Editing a nanobody against a Kineococcus excisionase family protein

The starting design is a nanobody (VHH) with this sequence: QVQLQESGGGLVQAGGSLRLSCAASGTTYSITHMGWYRQAPGKEREFVATISSNGSTLYADSVKGRFTISRDNAKNTVYLQMNSLKPEDTAVYYCAVLLIRRGGGFVVNEYWGQGTQVTVSS

Its target is an excisionase family DNA binding protein from Kineococcus xinjiangensis: MVGMTRHLDALFDCYGPHLTINDLMAILGVSRATAYKLVQHGEVPAYRVGSSWLILRDEVREHLAAGSNQTGGQPALGEGDSDPA

Modelled complex:
Amino acid sequence: MVGMTRHLDALFDCYGPHLTINDLMAILGVSRATAYKLVQHGEVPAYRVGSSWLILRDEVREHLAAGSNQTGGQPALGEGDSDPA
Amino acid sequence: QVQLQESGGGLVQAGGSLRLSCAASGTTYSITHMGWYRQAPGKEREFVATISSNGSTLYADSVKGRFTISRDNAKNTVYLQMNSLKPEDTAVYYCAVLLIRRGGGFVVNEYWGQGTQVTVSS
């Protein structure tokens, strides 16, 4: 691993350049149905190829990184702990 | 603010075993990834293992077959079982967690523990 790498970067480095739906489920902590919906609705970047989806690891990593709180431990987008589990 | 409490480090002979624990508190959200990193003197911090909320695991090549990561979601606790320890496993081991949430886009929060020393003597 490179120097003080973000946990997010280390996680994505473990995957190949293309992600499966199962990979998305593990990465995002969501069900298969939710992973498909995220792709279909454009919430996760992907490309339609025939009847399937091409999901590029580095595009997904950049997409998540844009929402990252890089100041360590404080939400950057107003996400609060008021949302119940 | 997520707080991480690491434990289980210490001194052990080569070939021995240790089990590290890290308990996370301060959140009601499911923790998406819990993992371990290590930093030996004079070296950069390196990835060891991570486990997702659905149980999927990833390991660095240097520890595959010797280390096992697991988690207890009810306790928000991650474990690292380290077997067949070698002197080159000597390092400060850091717990890290990643929260990935949705709310008008993705929000990603990363938290780190203070580390626990593992020393493997020959």

All structures and outcomes here are computed, not measured. Numbering is sequential along each chain, and residues are the nanobody's unless marked as the target's.

The CDR3 loop sets F106 among target L28, L38, V44, H63 and L64, while L98 and E110 meet the helix around target H7. CDR1 lies against target L11, I27 and L28, and CDR2 against target C14, Y15 and A26. Framework residues Y37, R45 and F47 also touch the target.

What do S56T and L99Q do? In CDR2, S56 grazes target A26; in CDR3, L99 has no lasting contact.

Result: The variant scores above the start and becomes the running best. T56 rests against target A26, Q99 stays uninvolved, and Y37 gains a hydrogen bond to target H7. Threonine's extra methyl may improve the fit, though either edit could be responsible.

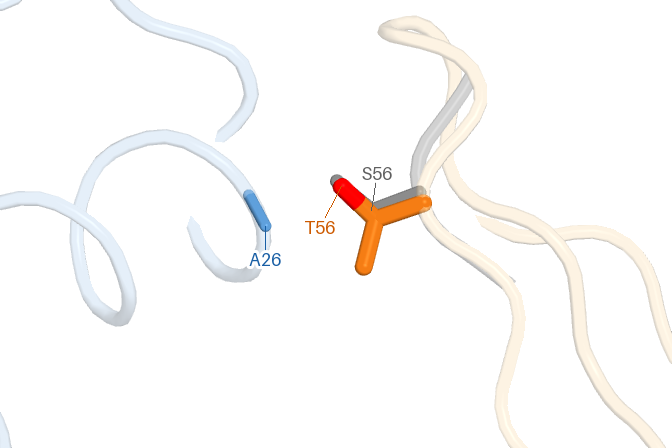
S56T beside target A26, with the old side chain gray, the new one orange and target residues blue. Dashes in these pictures mark polar contacts in a single prediction; the text follows the consensus of the predictions, so the two can differ.

What follows from S52D, S53R and F106Q? S52 contacts target A26, S53 brushes target G29, and F106 sits in the largely hydrophobic patch around target L64.

Result: This scores far below the running best. The pose shifts, D52 loses its contact, R53 hydrogen-bonds to the target G29 backbone, and Q106 moves to target S68 and A76. Vacating the hydrophobic patch is one likely cost.

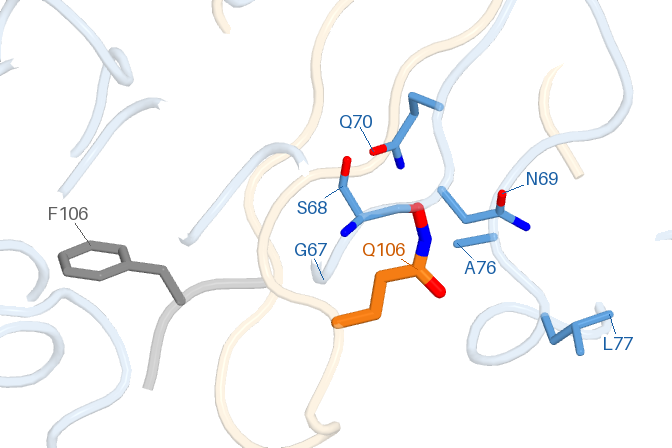
F106Q near target S68 and A76, with the old binder laid onto the new pose.

How do G35M, R101Y and G103R fare? G35 in CDR1 skims target H7, and both CDR3 residues skim target E79.

Result: They come out ahead in the prediction, and all are carried forward. M35 lies against target H7 and R103 against target P75, while Y101 brushes target Q74. Replacing glycines plausibly adds contact surface, but no single edit can be credited.

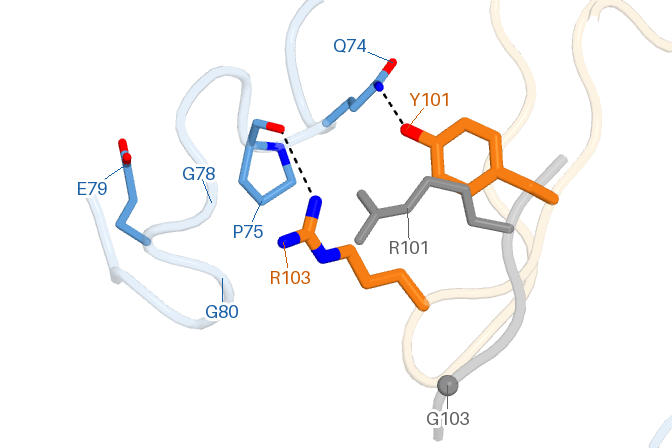
R101Y and G103R near target Q74, P75 and E79.

What about V108I with Y111G in CDR3? V108 touches target L64 and S68, and the Y111 backbone hydrogen-bonds to target H7.

Result: The variant is expected to be a weaker binder. Those contacts persist and I108 adds a backbone hydrogen bond to target S68, but I100 leaves target L64. Flexible glycine may loosen the loop, or isoleucine may crowd it.

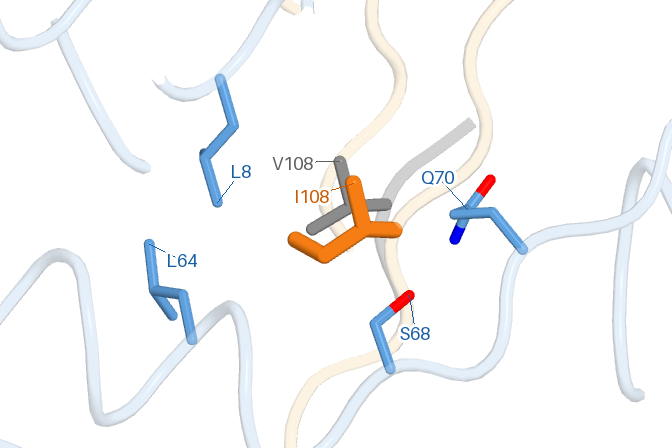
V108I beside target L64 and S68.

What does Y29F change? This CDR1 tyrosine only grazes target Q74 and P75.

Result: It scores below the running best. F29 finds no stable contact, and L98 parts from target L11. The edit removes only a hydroxyl, suggesting that this polar group is useful here.

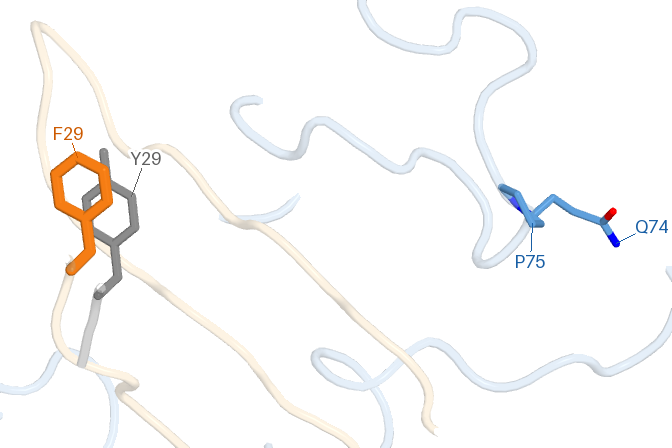
Y29F near target Q74 and P75.

How does E110Y fare? E110 in CDR3 lies against target R6 and H7 and hydrogen-bonds to the backbone of target H7 and L8.

Result: The prediction puts it far behind. Y110 still touches target H7 and makes a backbone hydrogen bond to target N69, but the original bonds vanish. Glutamate probably caps the start of the target helix, where exposed backbone NH groups suit a negative charge.

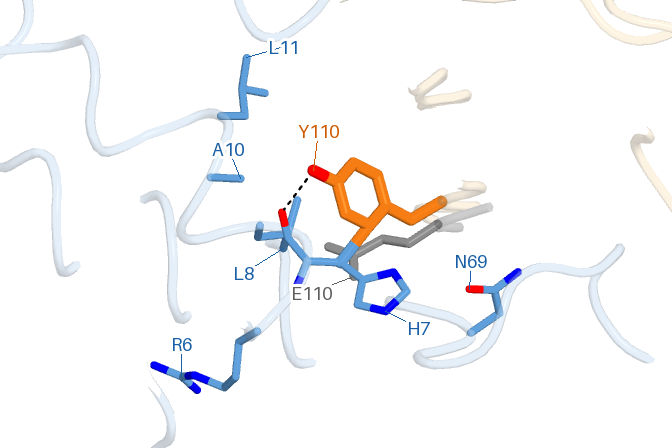
E110Y with target R6, H7, L8 and N69.

What happens with M35A, L98I and V108Q? M35 meets target H7, L98 spans target H7, L8 and L11, and V108 touches target L64 and S68.

Result: A much weaker binder is expected. A35 hardly reaches target H7, I98 misses target L11, and Q108 trades target L64 for target L8. Thinner hydrophobic packing is a likely cause, though the edits cannot be separated.

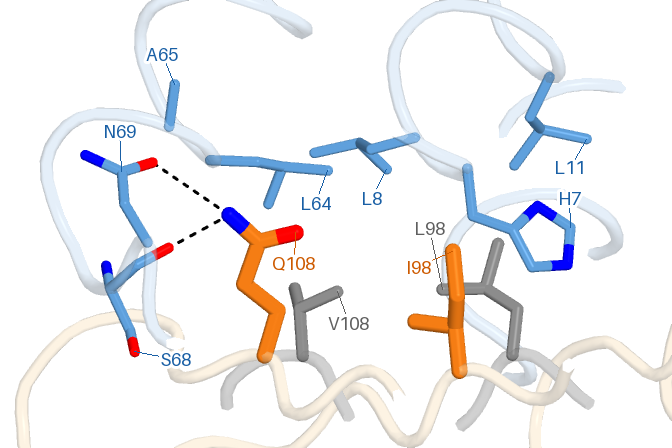
V108Q and L98I among target L8, L11, L64 and S68.

And I100M with E110Q? I100 in CDR3 contacts target I27 and L64, while E110 holds the backbone of target H7 and L8.

Result: The pair scores far below the running best. In a shifted pose, M100 meets target L28 and L64, and Q110 hydrogen-bonds to target S68, N69 and Q70 instead. This fits a need for charge at the helix start, although methionine may share the blame.

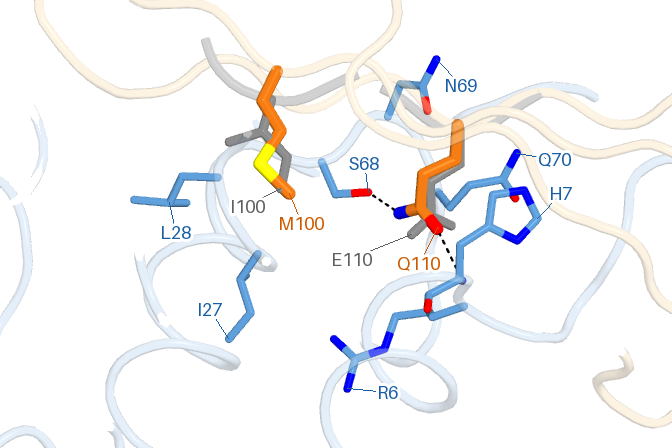
E110Q and I100M near target H7, L28 and S68, with the old binder laid onto the new pose.

What do Y29H, R103Y and F106Y do together? Y29 brushes target Q74 and P75, R103 rests on target P75, and F106 fills the hydrophobic patch.

Result: They come out far behind in the prediction. H29 hydrogen-bonds to target S82 and Y103 reaches target L77 and D81, but Y106 retains only target H63 and L64. Its hydroxyl may be hard to bury among nonpolar side chains.

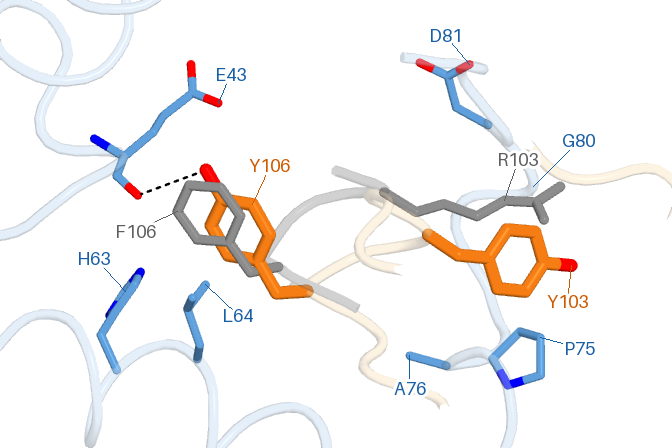
F106Y and R103Y near target H63, L64, P75 and D81.

What does F106R do alone? The phenylalanine touches target L28, L38, V44, H63 and L64.

Result: The variant scores far below the running best. It cannot be placed reliably on the target, so its contacts are unknown. A charged side chain presumably suits this oily patch poorly.

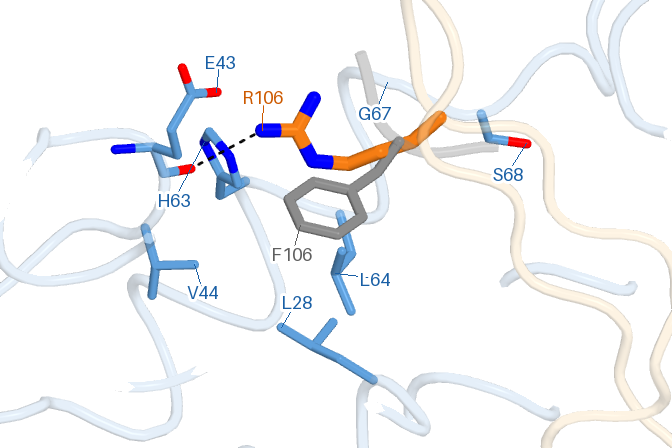
F106R with target L28, V44, H63 and L64.

How about L58E with Y101F? L58 in CDR2 lies against target C14 and Y15, and Y101 grazes target Q74.

Result: This is expected to be a much weaker binder. F101 gains target P75, but E58 keeps only target C14, and L98 and I100 lose some packing. Putting charge against a fairly nonpolar surface is a plausible cost.

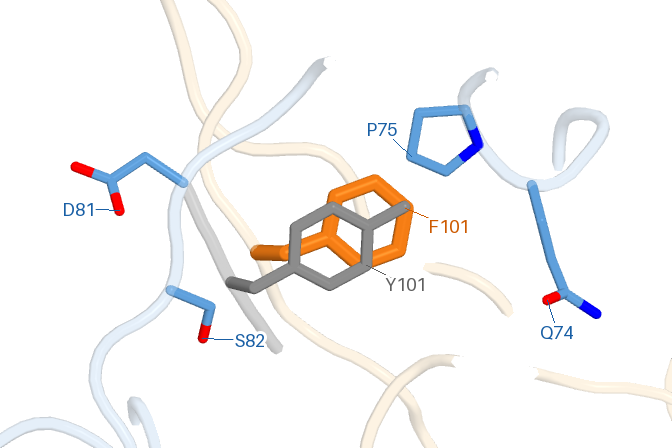
Y101F near target Q74 and P75.

What happens with F106M? The existing ring spans the patch from target L28, L38 and V44 to target H63 and L64.

Result: Methionine comes out far behind in the prediction. It touches only target L64, suggesting that hydrophobicity alone is insufficient and that a broad, rigid ring matters.

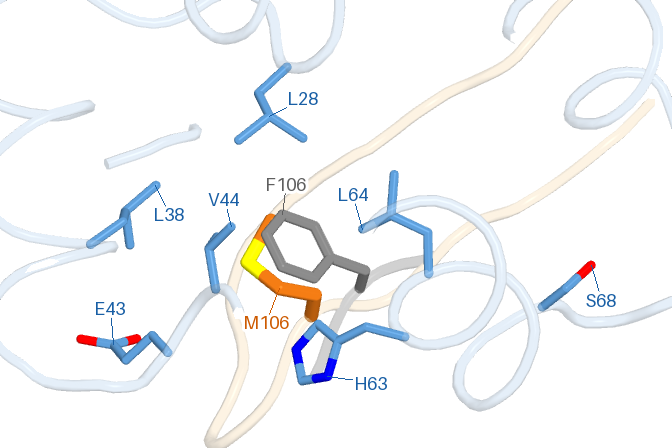
F106M with target L28, L38, V44, H63 and L64.

What do V97I and I100L do in CDR3? V97 skims target H7, and I100 contacts target I27 and L64.

Result: They score far below the running best. I97 remains marginal, L100 exchanges target I27 for target L28, the pose shifts, and E110 loses its bond to target L8. The variant containing I100M also shifts, so isoleucine's shape may help seat the loop, though neither edit is tested alone.

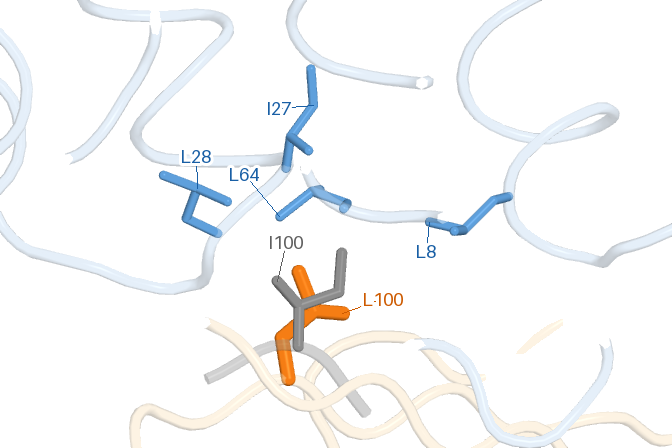
I100L among target I27, L28 and L64.

How does L58H fare? The leucine rests against target C14 and Y15.

Result: It scores above the running best and is carried forward. H58 keeps both contacts and adds a hydrogen bond to target Y15; elsewhere, Y29 and R103 engage target E79. A ring that can both pack and hydrogen-bond seems well matched to the target tyrosine.

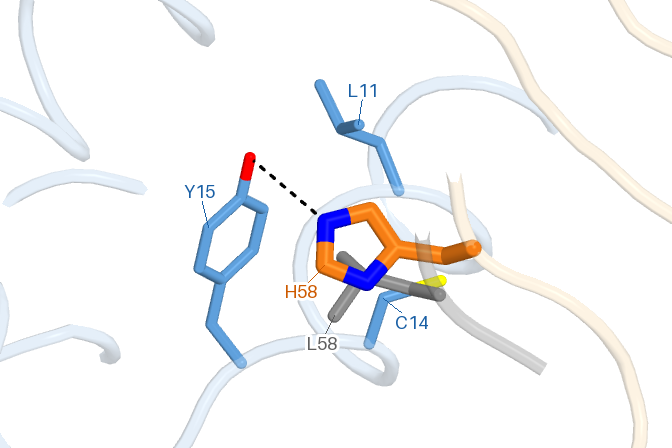
L58H beside target C14 and Y15.

What follows from T32N, M35G and F106W? T32 in CDR1 touches target L28, M35 touches target H7, and F106 occupies the hydrophobic patch.

Result: A weaker binder is expected. N32 and W106 hydrogen-bond to the backbone of target L28 and E43 respectively, but W106 misses target V44 and H63, and G35 scarcely reaches target H7. Tryptophan may be too bulky, though its effect is not isolated.

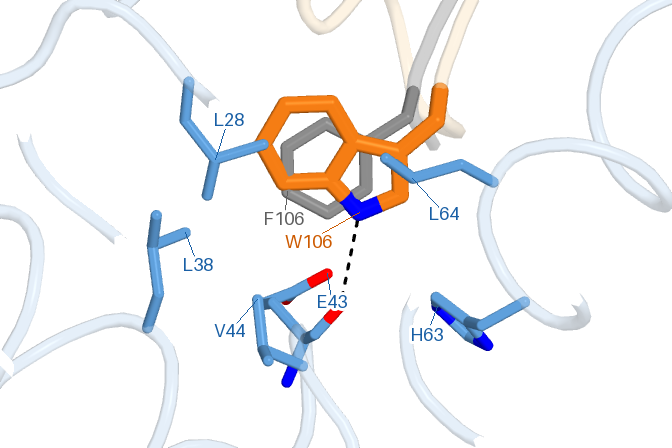
F106W among target L28, L38, E43 and L64.

What about M35G, T57A and H58F? M35 meets target H7, T57 in CDR2 has no lasting contact, and H58 touches target C14 and Y15, hydrogen-bonding to the latter.

Result: The variant scores about level with the running best, which stays unchanged. F58 keeps the packing without the hydrogen bond, and G35 only grazes target H7, which gains a bond from T50 and loses one from Y37. Methionine and the histidine bond may therefore be dispensable, or the edits may offset each other.

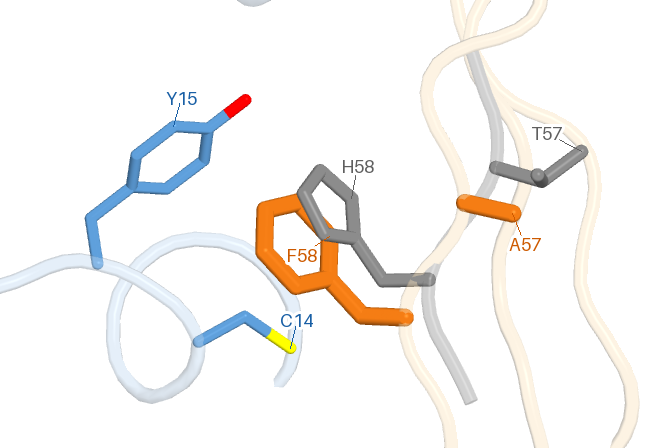
H58F and T57A near target C14 and Y15.

The best design overall carries G35M, S56T, L58H, L99Q, R101Y and G103R. It scores far above the start, with a confidently predicted interface.

Final design: QVQLQESGGGLVQAGGSLRLSCAASGTTYSITHMMWYRQAPGKEREFVATISSNGTTHYADSVKGRFTISRDNAKNTVYLQMNSLKPEDTAVYYCAVLQIYRRGGFVVNEYWGQGTQVTVSS

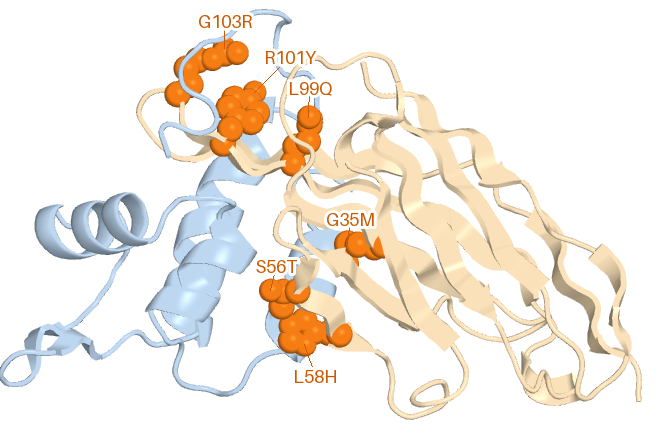
The final complex, with the target pale blue, the binder pale orange and side chains that differ from the start as orange spheres.

The predictions favor keeping two CDR3 anchors: phenylalanine at 106, in the patch of target L28, L38, V44, H63 and L64, and glutamate at 110, bonded to the backbone at the start of the target H7 helix. Evidence from combined edits also supports hydrophobic L98, I100 and V108.

Around this core, they favor a ring at 58 against target C14 and Y15, with histidine best supported, and tyrosine over phenylalanine at 29. T56 against target A26 and R103, which ends in a salt bridge with target E79, are plausible contributors; the need for M35 is uncertain. They discourage polar, charged or flexible replacements at 106, removing the charge at 110, and probably adding negative charge at 58 or reshaping the side chain at 100.